# Designing a minibinder against an AbiEii/AbiGii family toxin

The target is a nucleotidyl transferase of the AbiEii/AbiGii toxin family, from Pseudomonadota. Its binding site combines a loop with a neighbouring helical surface, and the 68-residue minibinder meets it with two helices.

Target sequence: MADNPEPSRAATKADMLQLIDALEKRGVDYILIGGHALQLHGYMRATEDIDFLLPLDEVNGRKVIDALSVLPDKASLEMDPKWFTDGENIRVNDEIIVDLLFVAANGETYESLTPYILNTEIDGHSIRTLNLEGLLKTKVSTREKDIADHRVLSAAISHIQKEKTSDRVPRPRGIHKDDLER

Starting binder sequence: SKNFEKNLESARLYIKVMRETYEFVREAAEKGDEKAFERNYKALLQLMEDFEVLLKKMKEELEREAAQ

The predicted pose of the binder on its target:
């Protein structure tokens, strides 16, 4: 009887935290993006993969390979560290799927997104991710899930701006003068 | 709870975005723009799936609070 391994399962919050702890322990340069990053901001997106944006750096790549070896199938140990220098995205197919990206959908990179990095803490775990504006930049594409995410993020940013400026509405031209329009 | 109130605000946001996305579907259909129609229809389906995840989360939080 053939022994068929099970397909990858959906990643959970616990899986995300385990991986991020492993990355943080090794001093990896990473940014959490994608559906799990949206979930950190309170936007519950149906998601199965964990997505990390990385710089092009072989030394950092070796740290990533080692960190991901905490996963049961050790899939990362078959990777070539030189893959972290050519800009091609990598899918690590282990018990869960981890996507390693070097370029986001609209050409954004680790370096271009550093101004938008948000360092936060969830359940005692330090996490490097993006603020809403940075996440919005990663969702500029024609893919349906990116379109959906972009609209949610745009609406959220607009909502926050309205609350910040609700008492700072510019005065209408006629109110101060009460000159001719009523 | 405070988590419930935050999720409720998110739910209102999703409803707004779903309505706006539906209008893009209607506009694409009216114009005969098949690519825009397909993209926006699939985006609407994605938003509905995301909204279901949010509702399941809210249900679980209420059950957890009730169980103390």
């Amino acid at each position: 009887m053939a022994d068929n391994p099970e397909p990858s399962r959906a990643a959970t919050k616990a899986d995300m935290l385990q991986l991020i702890d492993a990355l943080e322990k090794r001093g990896v340069d990473y940014i959490l993006i994608g559906g799990h990053a949206l979930q950190l901001h309170g936007y519950m997106r149906a998601t199965e993969d964990i997505d990390f944006l990385l710089p092009l750096d072989e030394v950092n790549g070796r740290k990533v390979i080692d960190a991901l070896s905490v996963l049961p199938d050790k899939a990362s140990l078959e990777m070539d560290p030189k893959w972290f220098t050519d800009g091609e995205n990598i899918r690590v197919n282990d018990e869960i799927i981890v996507d390693l990206l070097f370029v986001a959908a609209n050409g954004e990179t680790y370096e271009s997104l550093t101004p938008y990095i948000l360092n936060t803490e969830i359940d005692g775990h330090s996490i490097r991710t993006l603020n809403l504006e940075g996440l919005l930049k990663t969702k500029v594409s024609t893919r349906e899930k990116d379109i959906a995410d972009h609209r949610v993020l745009s609406a959220a940013i607009s909502h926050i701006q309205k609350e910040k400026t609700s008492d700072r509405v510019p005065r209408p031209r006629g109110i101060h003068k009460d000159d001719l329009e009523r | 709870s405070k988590n419930f109130e935050k999720n409720l605000e998110s739910a209102r946001l999703y409803i707004k975005v779903m309505r706006e996305t539906y209008e893009f579907v209607r506009e694409a259909a009216e114009k005969g723009d098949e690519k825009a129609f397909e993209r926006n229809y699939k985006a609407l389906l994605q938003l509905m799936e995301d909204f279901e995840v949010l509702l399941k989360k809210m249900k679980e939080e209420l059950e957890r609070e009730a169980a103390q």

The target's loop includes Gly42 to Ala46, and its helical surface extends from about Glu144 to Glu163. All structures and binding effects here are computed, and only experiments could confirm them. Each variant carries one binder mutation and is compared with the parent sequence, the best design so far.

## Around the target's Ala46 and Arg151

What does proline in place of Asp50 do?

Prediction: Computed affinity is much lower. Asp50 rests against target Arg45 and hydrogen-bonds to the backbone of target Ala46, whereas the variant has no reliable placement. Proline cannot make that bond and probably disrupts the second helix.

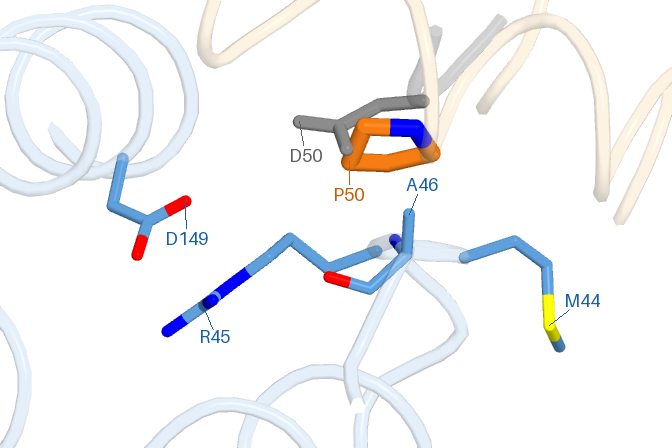
Proline (orange) in place of Asp50 (gray), overlaid on the parent pose, with target Met44, Arg45, Ala46 and Asp149 in blue. Throughout, dashed lines are the polar contacts of just the one model drawn; a bond that most other predictions lack is treated as absent in the text.

How does lysine in place of Phe24 fare?

Prediction: The variant has far lower predicted affinity, and its pose is uncertain. Phe24 lies against target Arg151. An aromatic ring suits arginine's flat, positive group, which lysine may repel.

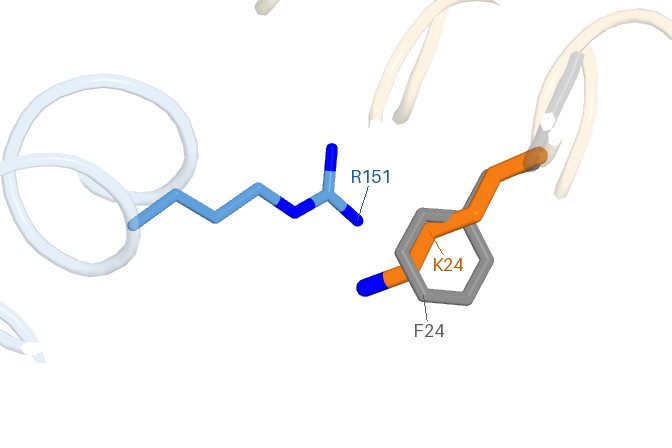
Lysine in place of Phe24, overlaid on the parent pose beside target Arg151.

What about isoleucine in place of Thr21?

Prediction: Modelled affinity is lower, with no dependable pose. Thr21 hydrogen-bonds to target Arg151, so losing its hydroxyl is a likely cause.

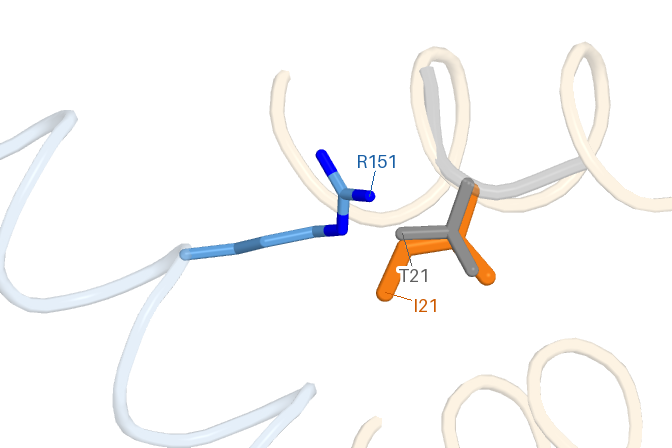
Isoleucine in place of Thr21, with target Arg151.

## Along the target's helical surface

What follows from isoleucine in place of Leu13?

Prediction: Computed affinity is much higher, and this variant becomes the parent sequence. Leucine touches target Tyr43, Ala155 and Ala156, and isoleucine keeps Tyr43 and Ala156. Binder Ser10 and Tyr14 now also meet target Tyr43, while binder Glu9 reaches target His159. The different branching may let the first helix settle more closely.

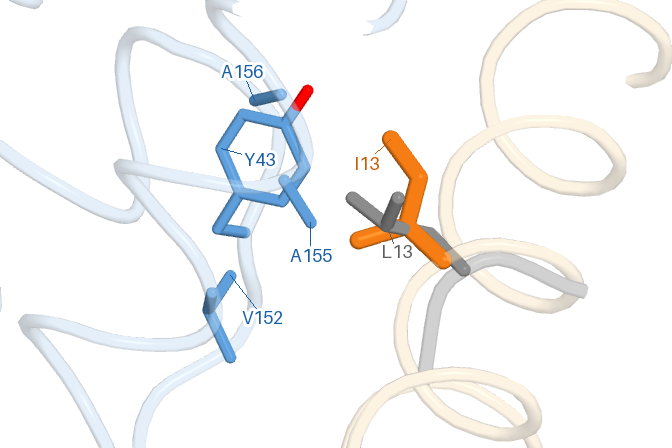
Isoleucine in place of Leu13, with target Tyr43, Val152, Ala155 and Ala156.

What does isoleucine in place of Lys42 change?

Prediction: Expected affinity is far lower. Lysine leans on target Glu144, while isoleucine only grazes target Ser141. The binder shifts, and its Gln46 leaves target Lys145. A long, positive side chain probably suits this acidic edge better.

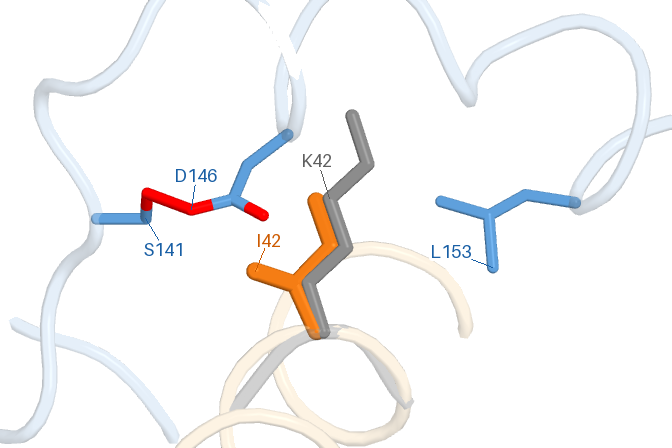
Isoleucine in place of Lys42, the parent overlaid on the new pose, with target Ser141, Asp146 and Leu153.

How does phenylalanine in place of Leu47 compare?

Prediction: It gives much lower predicted affinity. Both residues touch target Ala148. Despite gains that include a salt bridge from binder Lys42 to target Glu144, binder Val17 loses target Val152 and binder Gln46 loses target Lys145. The ring may push its neighbours out of position.

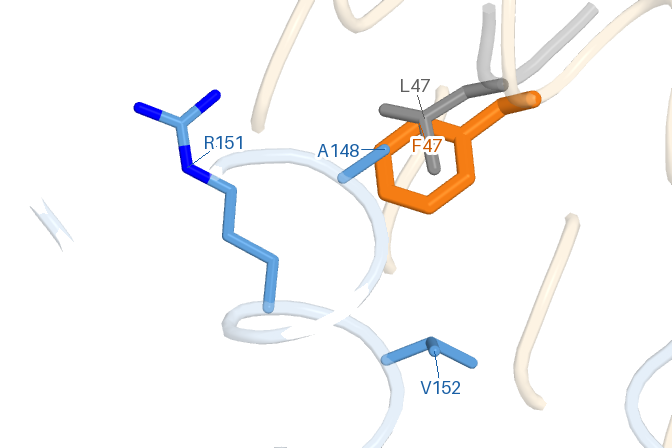
Phenylalanine in place of Leu47, with target Ala148, Arg151 and Val152.

## The target's loop and Arg151

What happens with tyrosine in place of Leu54?

Prediction: Modelled affinity is much lower. Tyrosine keeps leucine's contact with target Met44, touches target Tyr43 and hydrogen-bonds to the backbone of target Gly42. However, binder Ser10 and Tyr14 no longer nestle against target Tyr43, suggesting that the larger side chain displaces them.

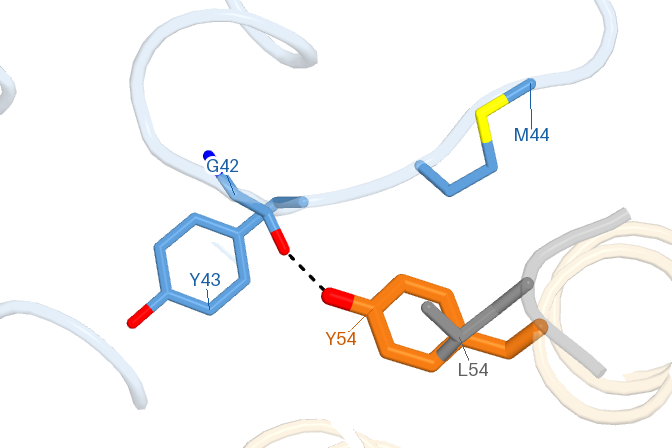
Tyrosine in place of Leu54, with target Gly42, Tyr43 and Met44.

And aspartate in place of Tyr14?

Prediction: Computed affinity is far lower, and the binder cannot be placed reliably. Tyr14 spans target Tyr43 and Val152 and hydrogen-bonds to the backbone of target Met44. Aspartate is probably too short and polar to link loop and helix this way.

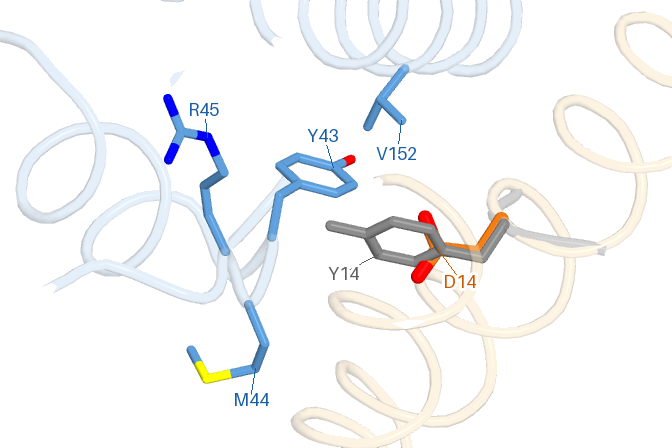
Aspartate in place of Tyr14, overlaid on the parent pose, with target Tyr43, Met44, Arg45 and Val152.

What does lysine in place of Phe24 do now that the binder carries Ile13?

Prediction: Expected affinity is again much lower, with an unresolved pose. Ile13 apparently cannot compensate for removing the ring beside target Arg151.

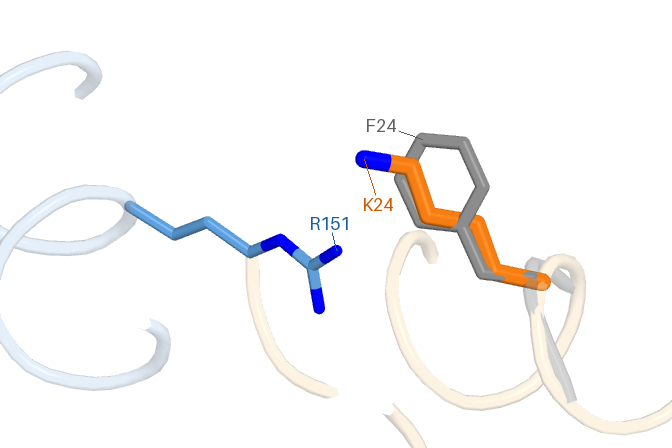
Lysine in place of Phe24, overlaid on the current parent pose beside target Arg151.

How does leucine in place of Val53 fare?

Prediction: With higher predicted affinity, this variant becomes the parent sequence. Leucine retains valine's contacts with target Met44 and Ala46 and adds Arg45. Binder Gln46 also reaches that arginine, while binder Asp50 forms a salt bridge with it and touches target Met44. These gains seem to outweigh losses at target Ala46, which gives up its contact with binder Glu49 and its backbone hydrogen bond to binder Asp50.

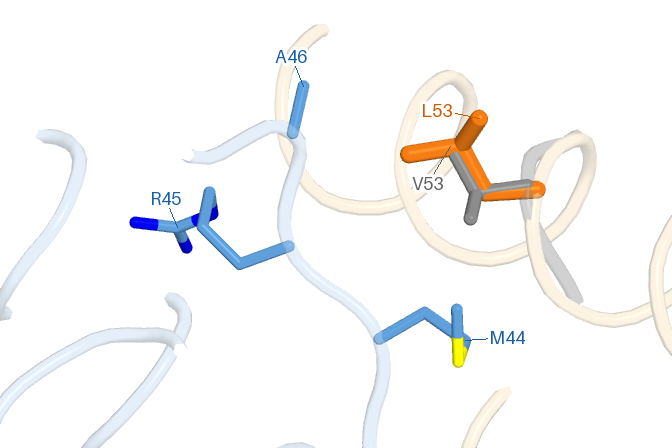
Leucine in place of Val53, with target Met44, Arg45 and Ala46.

What comes of tyrosine in place of Ser10?

Prediction: Modelled affinity is far lower. Both residues touch target Tyr43, but tyrosine lies against target Gly42 and moves serine's backbone hydrogen bond from there to target His41. Binder Ile13 gains target Ala156 while losing Tyr43, Ala155 and His159, so the added bulk may unseat the first helix.

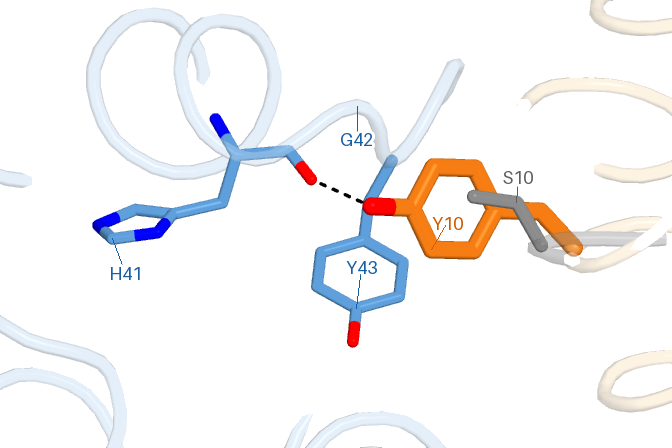
Tyrosine in place of Ser10, with target His41, Gly42 and Tyr43.

## From the target's Glu144 to His159

What is the effect of histidine in place of Ala43?

Prediction: Computed affinity is much lower, and no trustworthy pose emerges. Alanine sits against target Ile147, where a polar ring may fit poorly.

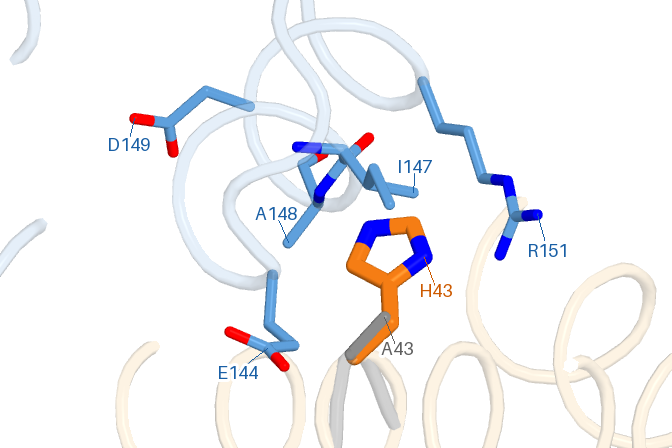
Histidine in place of Ala43, overlaid on the parent pose, with target Glu144, Ile147, Ala148, Asp149 and Arg151.

What about tyrosine in place of Val17?

Prediction: The mutation leaves predicted affinity far lower and the pose uncertain. Valine tucks against target Arg151 and Val152, in a space probably too tight for tyrosine.

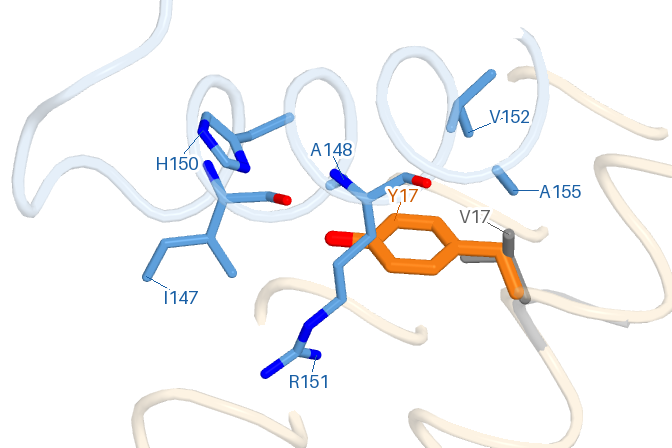
Tyrosine in place of Val17, overlaid on the parent pose near target Ala148, Arg151, Val152 and Ala155.

And glutamate in place of Val17?

Prediction: Expected affinity is much lower here too, without a settled pose. Although glutamate could in principle pair with target Arg151, burying a charge beside target Val152 likely costs more. Both variants point toward a compact, nonpolar residue.

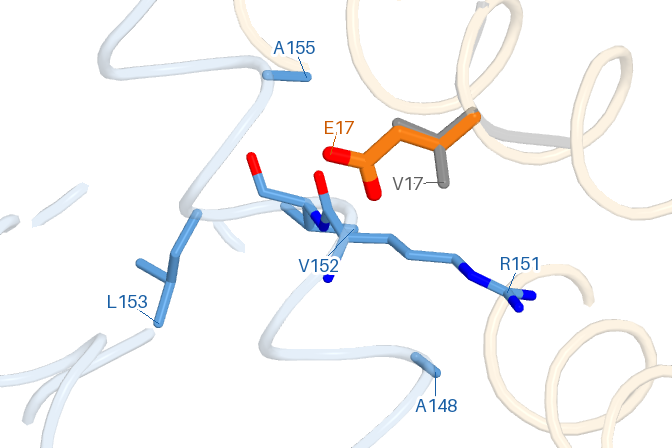
Glutamate in place of Val17, overlaid on the parent pose near target Ala148, Arg151, Val152 and Ala155.

What does alanine in place of Leu47 do?

Prediction: Far lower predicted affinity results. Alanine scarcely reaches leucine's partner, target Ala148. Binder Ile13 trades target Ala155 and His159 for Ala156, and binder Gln46 loses target Arg45. Since phenylalanine also fares poorly, leucine's intermediate size appears to matter.

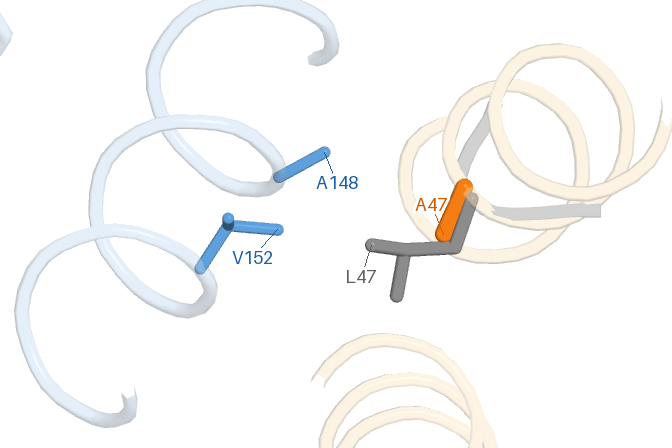
Alanine in place of Leu47, with target Ala148 and Val152.

How does leucine in place of Gln46 compare?

Prediction: Modelled affinity is lower. Glutamine touches target Arg45, Lys145 and Ala148, whereas leucine meets target Glu144 and Lys145. Binder Leu53 also loses target Arg45. A polar amide may suit these charged surroundings better.

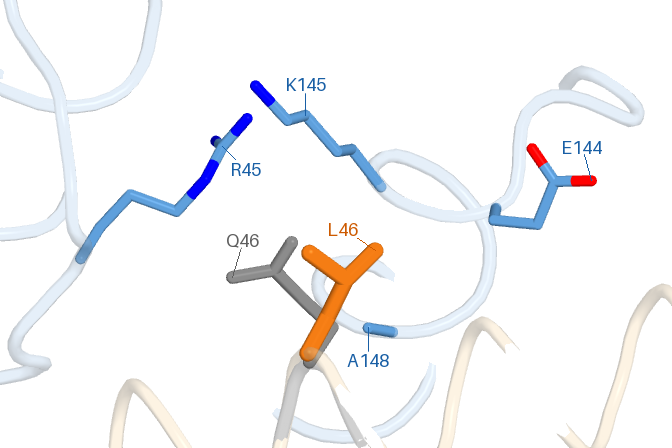
Leucine in place of Gln46, with target Arg45, Glu144, Lys145 and Ala148.

What happens with tyrosine in place of Ile13?

Prediction: Computed affinity is much lower. In this parent sequence, isoleucine touches target Tyr43, Val152, Ala155 and His159. Among these, tyrosine drops Val152 and hydrogen-bonds to His159, and it adds target Ala156. Binder Lys42 gains a salt bridge to target Glu144, but binder Glu9 loses target His159 and binder Gln46 loses target Arg45 and Lys145. Accommodating the ring may disturb both helices.

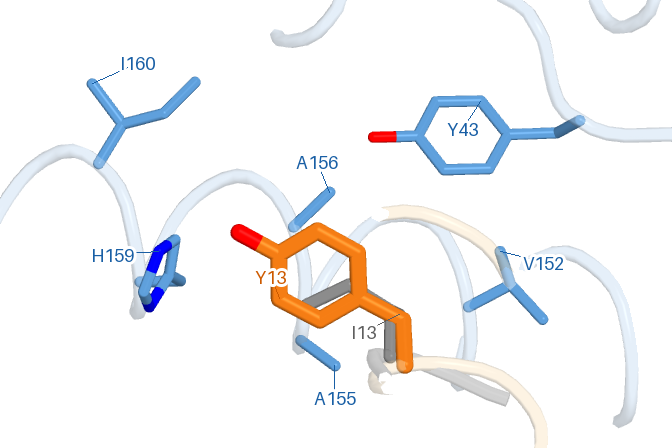
Tyrosine in place of Ile13, with target Tyr43, Val152, Ala155, Ala156, His159 and Ile160.

What does valine in place of Ala43 change?

Prediction: Expected affinity is higher, and the mutation is kept. Alanine touches only target Ile147, while valine also reaches target Glu144, Ala148 and Arg151. Its small, nonpolar branches seem to fill a space that does not suit histidine.

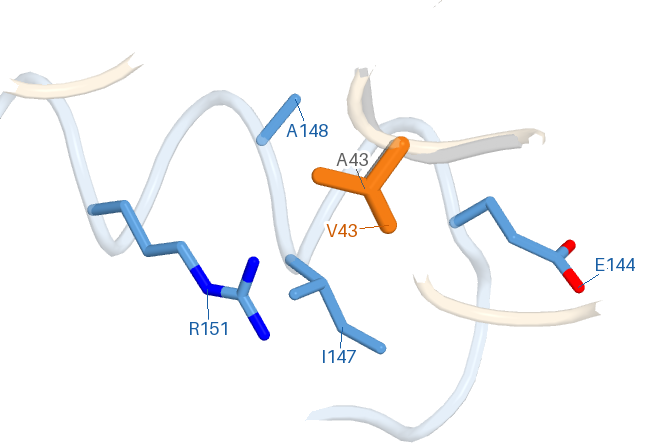
Valine in place of Ala43, with target Glu144, Ile147, Ala148 and Arg151.

## The whole interface

The best design combines isoleucine in place of Leu13, valine in place of Ala43 and leucine in place of Val53. Its interface is confidently modelled, and its predicted affinity is much higher than the starting binder's.

Best binder sequence: SKNFEKNLESARIYIKVMRETYEFVREAAEKGDEKAFERNYKVLLQLMEDFELLLKKMKEELEREAAQ

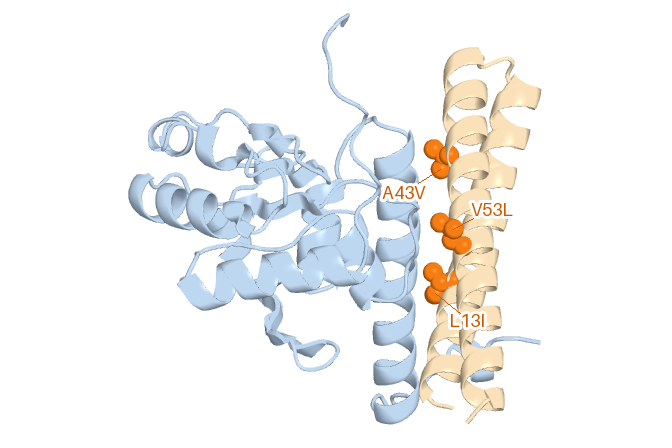
The final complex, with the target pale blue, the binder pale orange and side chains that differ from the start as orange spheres.

Against the target's helical surface, the predictions favor closely sized aliphatic side chains: binder Ile13, Val17, Val43 and Leu47. Around target Arg151, they favor the binder's aromatic Phe24 and hydrogen-bonding Thr21. Binder Asn40 also hydrogen-bonds there, though no variant tests it.

At the target's loop, the favored binder has a small Ser10, an aromatic Tyr14 spanning loop and helix, leucines at 53 and 54 against target Met44, and an acidic Asp50 beside target Arg45. Binder Lys42 and Gln46 are best left polar at the charged edge.

The predictions argue against proline at binder position 50, rings at 10, 13, 17, 43, 47 or 54, acids at 14 or 17, lysine at 24 and alanine at 47. They favor added contacts when the rest of the interface stays largely in place.